The target is an ArnR1-like winged helix-turn-helix domain-containing protein from Thermoproteota.

Target sequence: MTRRKYRSQAGIILDILEALEREGPLPATRLMYHANLPYNRLKETLARMLEEGLVEETGEKRYAITQRGREALRVLRESRRILESLGYRL

Starting minibinder: PSLEELERELSIIFAQFLLIAEEEEEEEEEEEAEDKENHFNQFFNRVKRLAEEFIKRNTSSSQKKAAKQLKSYLNVLLILLKIILKS

This is the structural model for those sequences.
Amino acid sequence: MTRRKYRSQAGIILDILEALEREGPLPATRLMYHANLPYNRLKETLARMLEEGLVEETGEKRYAITQRGREALRVLRESRRILESLGYRL
Amino acid sequence: PSLEELERELSIIFAQFLLIAEEEEEEEEEEEAEDKENHFNQFFNRVKRLAEEFIKRNTSSSQKKAAKQLKSYLNVLLILLKIILKS
């Protein structure tokens, strides 16, 4: 039985983007729940996603997926598919 | 190569990079960092070469749209790499 001690950064980004795509704009506390991460880990990743334009603030401390974020989501879903076909989980 | 084939090749290379990036062991950081840097350099060089070939071949307006799509895809890949490598 092998259990990974930590989550891949790509998997974290994918989970955040999928939650925003599915639910629309969300506050960080709800993203923390969807990504199953401590707040500090989520906040760090989210800040980088903001900086690079994958998400945007929509006021009231909510985050929304951008068009660039949707493009990144498509890429990460394809990567997950490829890795799963090779026996790995993203 | 067609735009679709190029995107597929890039997706496979990116997926291979993600496998390497999953390794976060600190004790062999120098060796691991060198592996990630080498893989990134190989990816960057392949992307650069393919983009140069694409530009050389394409003079039509329809291929201008394809060039924009390729640039957008490459930008997304580089953004993801930047976020992943910075962690």
């Amino acid at each position: 039985m092998t259990r990974r001690k930590y989550r891949s950064q790509a998997g974290i980004i994918l989970d955040i983007l999928e939650a925003l795509e599915r639910e629309g704009p969300l506050p960080a506390t709800r993203l923390m729940y969807h990504a199953n991460l401590p707040y500090n880990r989520l906040k760090e990743t989210l800040a980088r996603m903001l900086e690079e334009g994958l998400v945007e603030e929509t006021g009231e401390k909510r985050y929304a997926i951008t068009q660039r974020g949707r493009e990144a989501l498509r890429v990460l879903r394809e990567s997950r598919r490829i890795l799963e076909s090779l026996g790995y989980r993203l | 190569p067609s735009l679709e084939e190029l995107e597929r090749e890039l997706s496979i290379i990116f997926a291979q990079f993600l496998l390497i990036a999953e390794e976060e062991e600190e004790e062999e950081e120098e060796e691991e960092a060198e592996d990630k840097e080498n893989h990134f350099n190989q990816f960057f060089n392949r992307v650069k070469r393919l983009a140069e070939e694409f530009i050389k071949r394409n003079t039509s307006s329809s291929q201008k749209k394809a060039a924009k799509q390729l640039k957008s895809y490459l930008n997304v890949l580089l953004i993801l790499l930047k976020i992943i490598l910075k962690s």

Nothing here was tested at the bench: all structures and effects on binding are computed predictions.

## Glu24Val + Leu80Gln + Ile83Gln

In the binder's third helix, Leu80 rests on target Ala72, Val75 and Leu76, and Ile83 sits among target Ile13, Arg48, Met49, Glu52 and Leu54. Loop residue Glu24 has no lasting contact. What if both helix residues become glutamine and Glu24 becomes valine?

The variant is predicted to be highly damaging, and no reliable bound arrangement emerges. Burying polar amides against largely nonpolar surfaces is a likely cost, though the three substitutions cannot be judged separately.

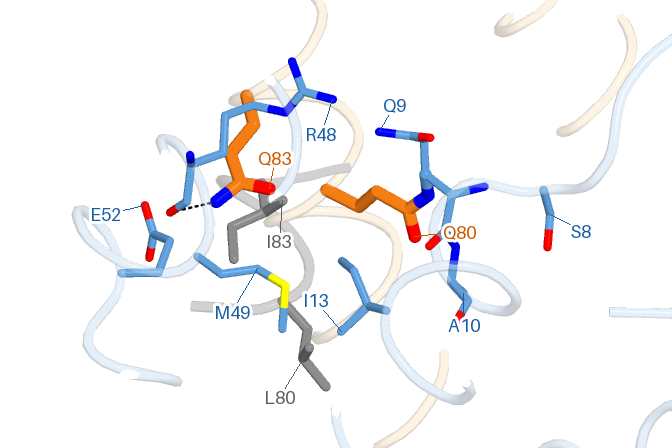
Leu80Gln and Ile83Gln near target Ile13, Arg48, Met49 and Glu52, with old side chains gray, new ones orange and target residues blue. Each close-up shows one of several predicted models, with close polar atoms joined by dashes; the text goes by what most predictions agree on, which may be fewer bonds.

## Leu80Ile

Back in the starting design, does the binder's contact with target Ala72, Val75 and Leu76 depend on the exact shape of Leu80?

Isoleucine is predicted to be tolerated. It touches the same residues, probably because it keeps leucine's size and hydrophobicity. Elsewhere, binder Leu77 meets target Val75, and binder Glu22 touches target Gln9 and hydrogen-bonds to the backbone of Ala10. These bring no net gain, so Leu80 stays.

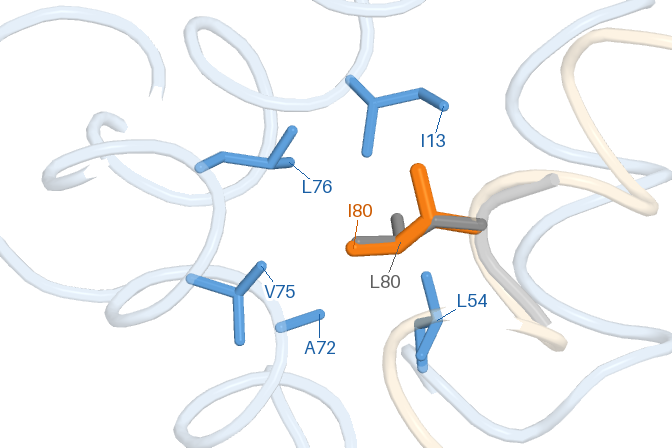
Leu80Ile beside target Ala72, Val75 and Leu76.

## Leu18Phe + Glu24Leu + Lys82Gln

Binder Leu18, in the first helix, touches target Ala10, while binder Lys82, in the third, forms a salt bridge with target Glu52. What follows from enlarging one, neutralizing the other and putting leucine at the noncontacting position 24?

The combination is predicted to be damaging and leaves the binder's placement uncertain. A crowded ring or the missing charge could be responsible, but neither is isolated here.

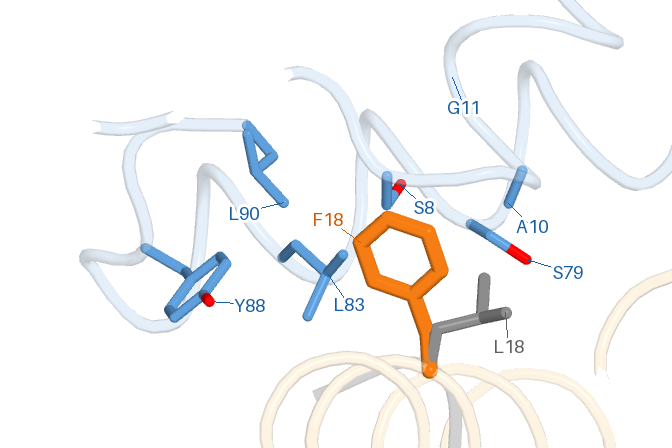
Leu18Phe near target Ala10, Ser79 and Leu83.

## Ile84Val

Near the end of the binder's third helix, Ile84 lies against target Gln9 and Ala10. Does it matter if this side chain loses a carbon?

The shorter residue is predicted to be tolerated, with no advantage, and is not kept. Valine reaches the same partners, suggesting that the extra carbon adds little.

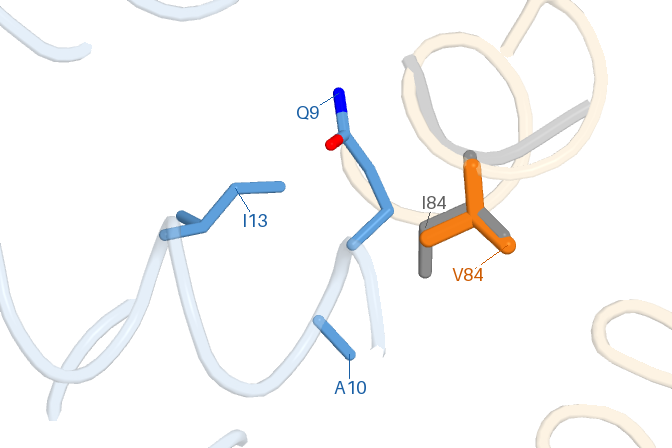
Ile84Val beside target Gln9, Ala10 and Ile13.

## Ile12Val

Ile12, in the binder's first helix, only grazes target Ile82. What does the same trimming do here?

The predicted effect is neutral, and Ile12 remains. Valine also just brushes target Ile82, so there was probably little contact to lose.

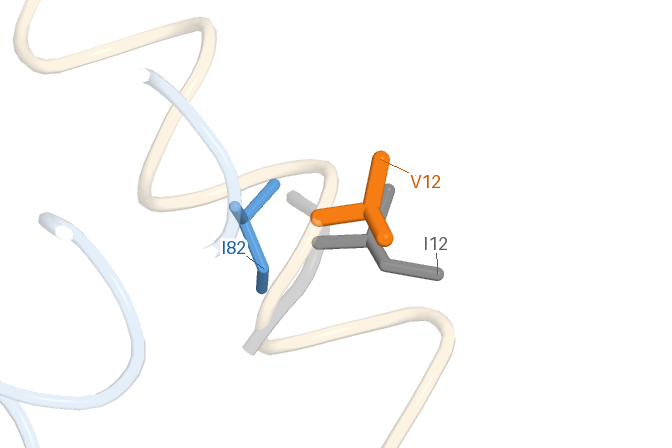
Ile12Val with target Ile82.

## Leu18Met + Leu19Tyr + Ile79Val

Binder Leu18 touches target Ala10, and its neighbor Leu19 lies on target Leu83 and Tyr88. On the binder's third helix, Ile79 meets target Glu52, Leu54 and Arg68. How does reshaping all three play out?

Together the substitutions are predicted to be severely damaging, with no dependable model of the complex. Any of them might disturb the fit, which cautions against treating hydrophobic residues as interchangeable.

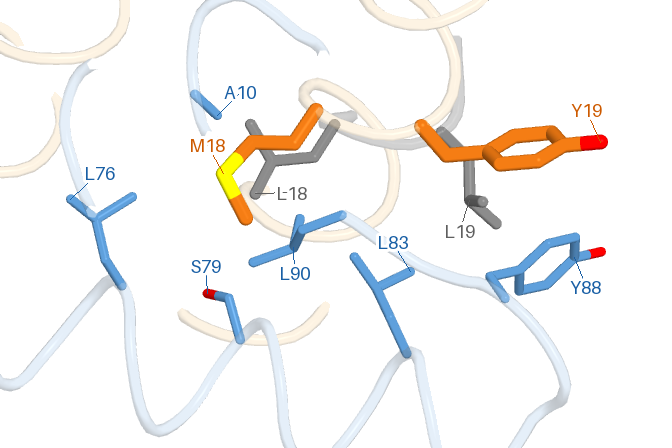
Leu18Met and Leu19Tyr near target Ala10, Leu83 and Tyr88.

## Phe14Tyr

Phe14, in the binder's first helix, rests against target Val75. What difference does a hydroxyl at the tip of its ring make?

This small addition is predicted to be highly damaging, and the binder has no well-defined position. The hydroxyl lengthens an already large, rigid side chain, perhaps beyond the space available, although there are no trustworthy contacts to confirm that.

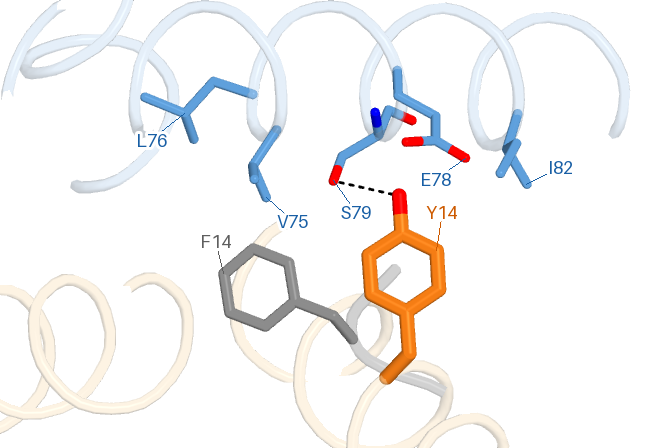
Phe14Tyr near target Val75, Glu78, Ser79 and Ile82.

## Ile79Phe

Binder Ile79 lies between target Leu54 and the long side chains of Glu52 and Arg68. How does an aromatic ring fare there?

Phenylalanine is predicted to be very damaging, yielding no convincing complex. A broad, flat ring may fit poorly where a compact, branched side chain nestles.

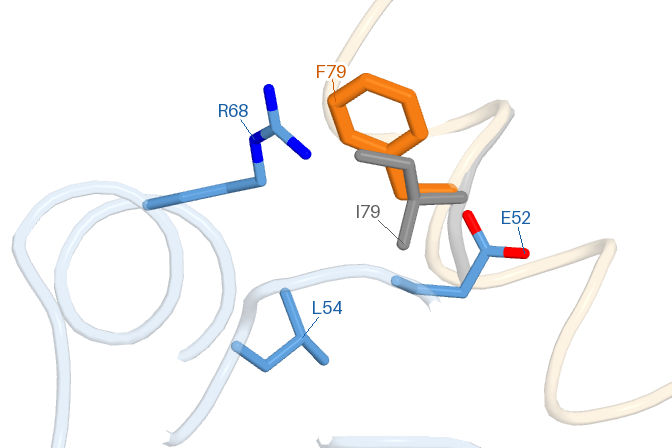
Ile79Phe beside target Glu52, Leu54 and Arg68.

## Ile83Tyr

One helical turn along, binder Ile83 is surrounded by target Ile13, Arg48, Met49, Glu52 and Leu54. What does tyrosine do in this pocket?

Here the substitution is predicted to be severely damaging, and the binding mode cannot be established. Tyrosine adds both bulk and a polar group. Together with the earlier glutamine variant, this suggests a pocket suited to a medium-sized aliphatic residue.

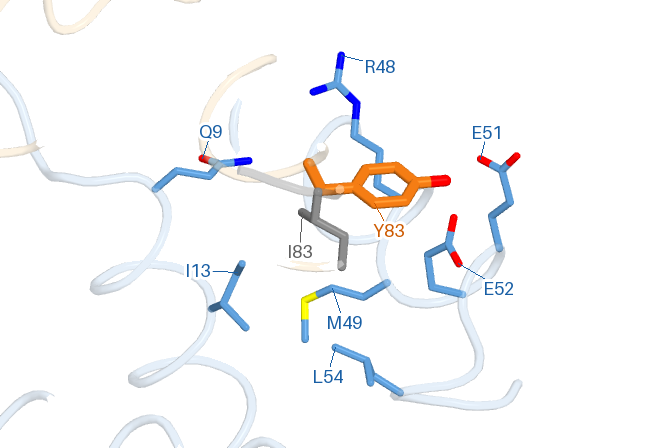
Ile83Tyr, laid onto the earlier design's pose, among target Ile13, Arg48, Met49, Glu52 and Leu54.

## Ala15Gly

Ala15, in the binder's first helix, sets its methyl group against target Ile82 and Leu83. What happens without it?

Glycine is predicted to be damaging, with no secure placement on the target. It removes a nonpolar contact and tends to loosen helices, and either could explain the result. The starting design is still the best design so far.

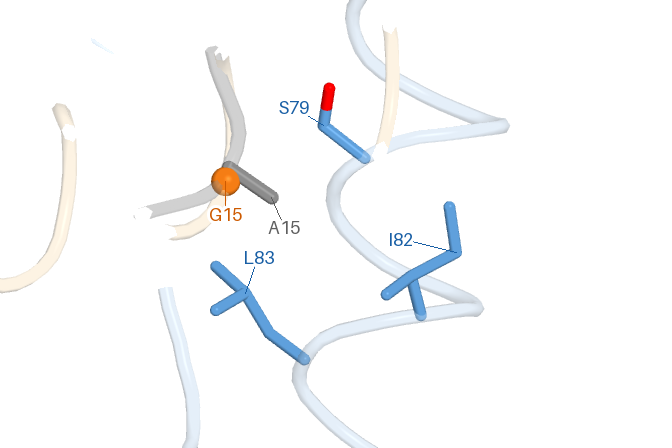
Ala15Gly near target Ser79, Ile82 and Leu83.

## Phe14His + Glu22Met + Glu25Asn

Binder Phe14 rests on target Val75. Binder Glu22, at the end of the first helix, touches target Ser8 and makes a backbone hydrogen bond to Tyr6, while loop residue Glu25 has no stable partner. What comes of a smaller, polar ring and two fewer negative charges?

The variant is predicted to be strongly advantageous and becomes the best design so far. His14 hydrogen-bonds to target Ser79. Met22 lies against target Arg4, Leu83 and Tyr88, with a backbone hydrogen bond to Arg4, while Asn25 finds no regular partner. Binder Leu18 shifts from target Ala10 to Ser79, binder Ala15 leaves target Ile82 and Leu83, and binder Leu77 gains target Val75.

The first helix appears to settle differently. Histidine offers a polar group on a shorter ring than tyrosine's, and methionine suits a hydrophobic patch better than glutamate would. Both are plausible contributors, but the gain belongs to the set.

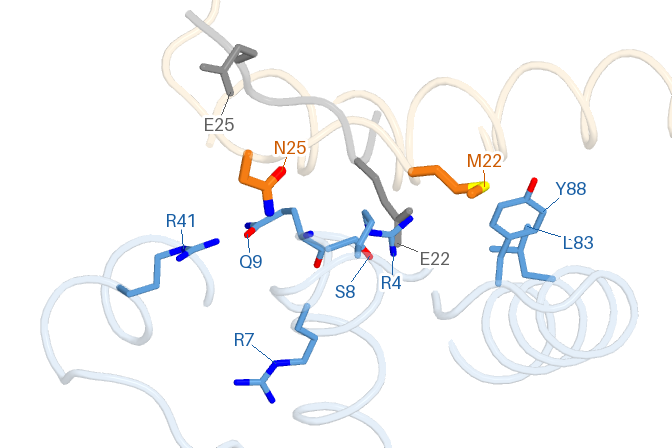
Glu22Met and Glu25Asn near target Arg4, Ser8, Leu83 and Tyr88.

## Met22Asn + Tyr73Phe + Ile84Met

In this new design, binder Met22 contacts target Arg4, Leu83 and Tyr88. In the binder's third helix, Tyr73 touches target Val75, and Ile84 touches target Gln9 and Ala10. What is the effect of replacing all three?

The set is predicted to be damaging and is dropped. Asn22 retains only target Tyr88, losing the backbone hydrogen bond too, and Met84 retains only Gln9. Phe73 touches target Val75 and Glu78. Thinner packing at binder positions 22 and 84 is a reasonable explanation, though their shares are unknown.

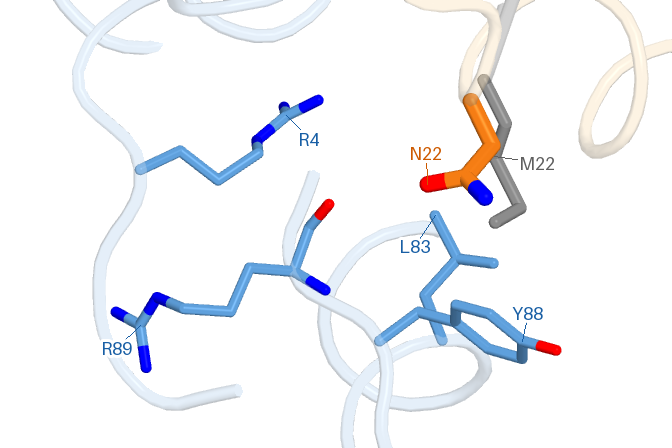
Met22Asn near target Arg4, Leu83 and Tyr88.

## Val76Ala

Val76, in the binder's third helix, presses against target Glu71, Ala72 and Val75. What happens when it shrinks to alanine?

The smaller residue is predicted to be advantageous, giving a new best design so far. Ala76 only skims those residues, but binder Ser72 gains a hydrogen bond to target Glu71, and binder His14 now touches target Glu78. Less bulk may let the helices seat better, and alanine also favors helix formation more than valine does.

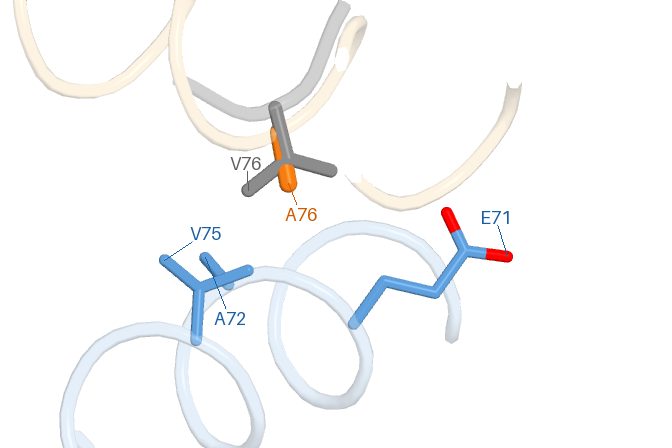
Val76Ala facing target Glu71, Ala72 and Val75.

## Leu18Phe

With Ala76 carried forward, binder Leu18 sits against target Ser79, Ile82 and Leu83. How does phenylalanine behave as the only substitution?

It is predicted to be highly damaging. Of those partners, Phe18 keeps only Leu83, and a contact gained between binder Lys82 and target Glu52 does not compensate. The rigid ring probably cannot follow this surface as leucine does, which also fits the earlier variant containing Phe18.

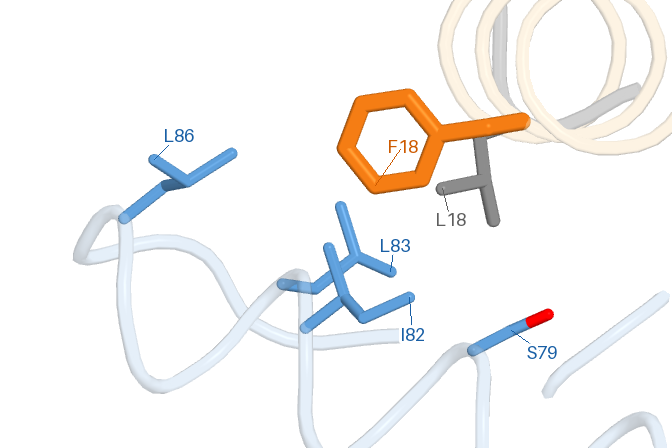
Leu18Phe beside target Ser79, Ile82 and Leu83.

## Ser72Ala

Ser72, in the binder's third helix, hydrogen-bonds to target Glu71. How much depends on its hydroxyl?

Its removal is predicted to be tolerated, without any gain, so serine stays. Ala72 rests against target Glu71 instead. The hydrogen bond may be worth little because water competes for both partners.

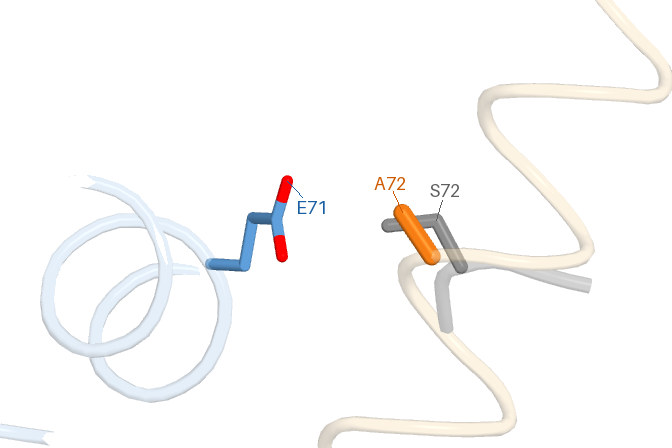
Ser72Ala beside target Glu71.

## Ala21Val

Ala21, late in the binder's first helix, makes only glancing contact with target Arg4, Ser8 and Ala10. What does a larger side chain change?

Valine is predicted to be tolerated but no better, and is not adopted. It settles on target Ala10, and binder Asn25 reaches target Tyr6, while binder Ile84 loses target Gln9. These changes may simply cancel.

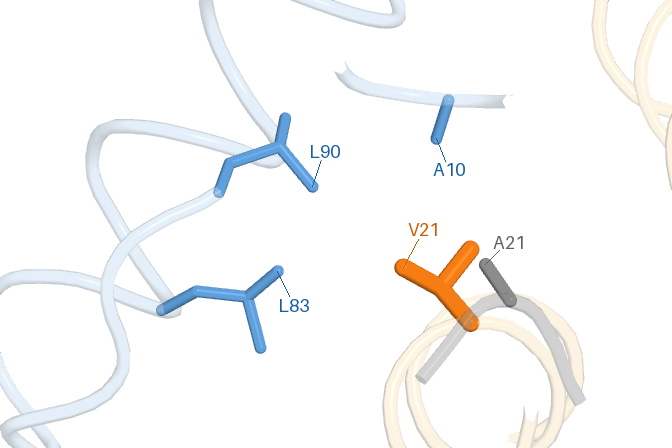
Ala21Val near target Ala10, Leu83 and Leu90.

## Arg49Lys

Arg49, in the binder's second helix, has no persistent contact with the target. Does exchanging one positive side chain for another matter?

The prediction is essentially unchanged, and Arg49 is retained. Lysine also stays clear of the target, so a neutral result is unsurprising.

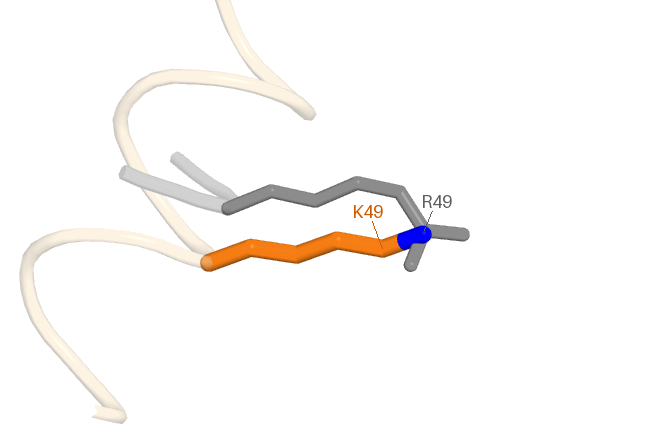
Arg49Lys, with no target residue close enough to be drawn.

## What the predictions favor

The best design overall carries Phe14His + Glu22Met + Glu25Asn + Val76Ala. It is predicted to be far better than the start, with a confidently modelled interface.

Final sequence: PSLEELERELSIIHAQFLLIAMEENEEEEEEEAEDKENHFNQFFNRVKRLAEEFIKRNTSSSQKKAAKQLKSYLNALLILLKIILKS

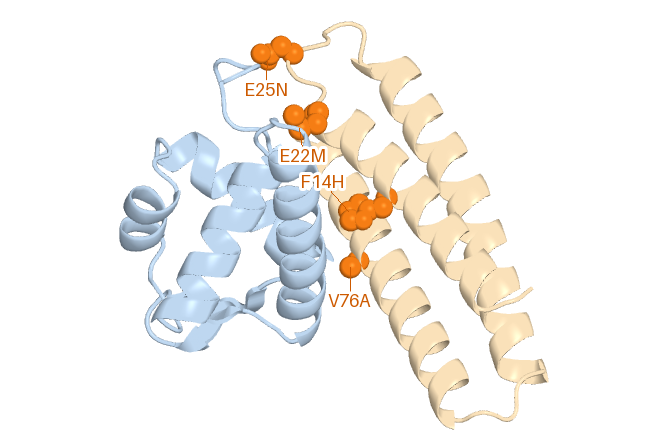
The final complex, with the target pale blue, the binder pale orange and side chains that differ from the start as orange spheres.

Along the binder's third helix, the predictions favor aliphatic side chains of moderate size: Ile79 against target Glu52, Leu54 and Arg68, Leu80 against target Ile13, Ala72, Val75 and Leu76, and Ile83 in the pocket lined by target Ile13, Met49 and Leu54. Isoleucine also serves at position 80, and valine can replace Ile84 against target Gln9 and Ala10. Position 76 does better with alanine than valine. Around this core, binder Tyr73 and Leu77 cover target Val75, and binder Lys86 pairs with target Glu51. Binder Ser72's hydrogen bond appears optional.

Along the first helix, they favor Leu18 against target Ser79, Ile82 and Leu83. They also favor a compact polar ring, His14, bonded to target Ser79, and a flexible hydrophobe, Met22, against target Arg4, Leu83 and Tyr88, although these two were only introduced together, along with Asn25.

The binder substitutions to avoid, by these predictions, are tyrosine at 14 or 83, phenylalanine at 18 or 79, and glycine at 15. Polar amides at 22, 80 and 83 are also suspect, on evidence from combined substitutions alone. In the models, this target rewards a close fit of side-chain shape more than added bulk.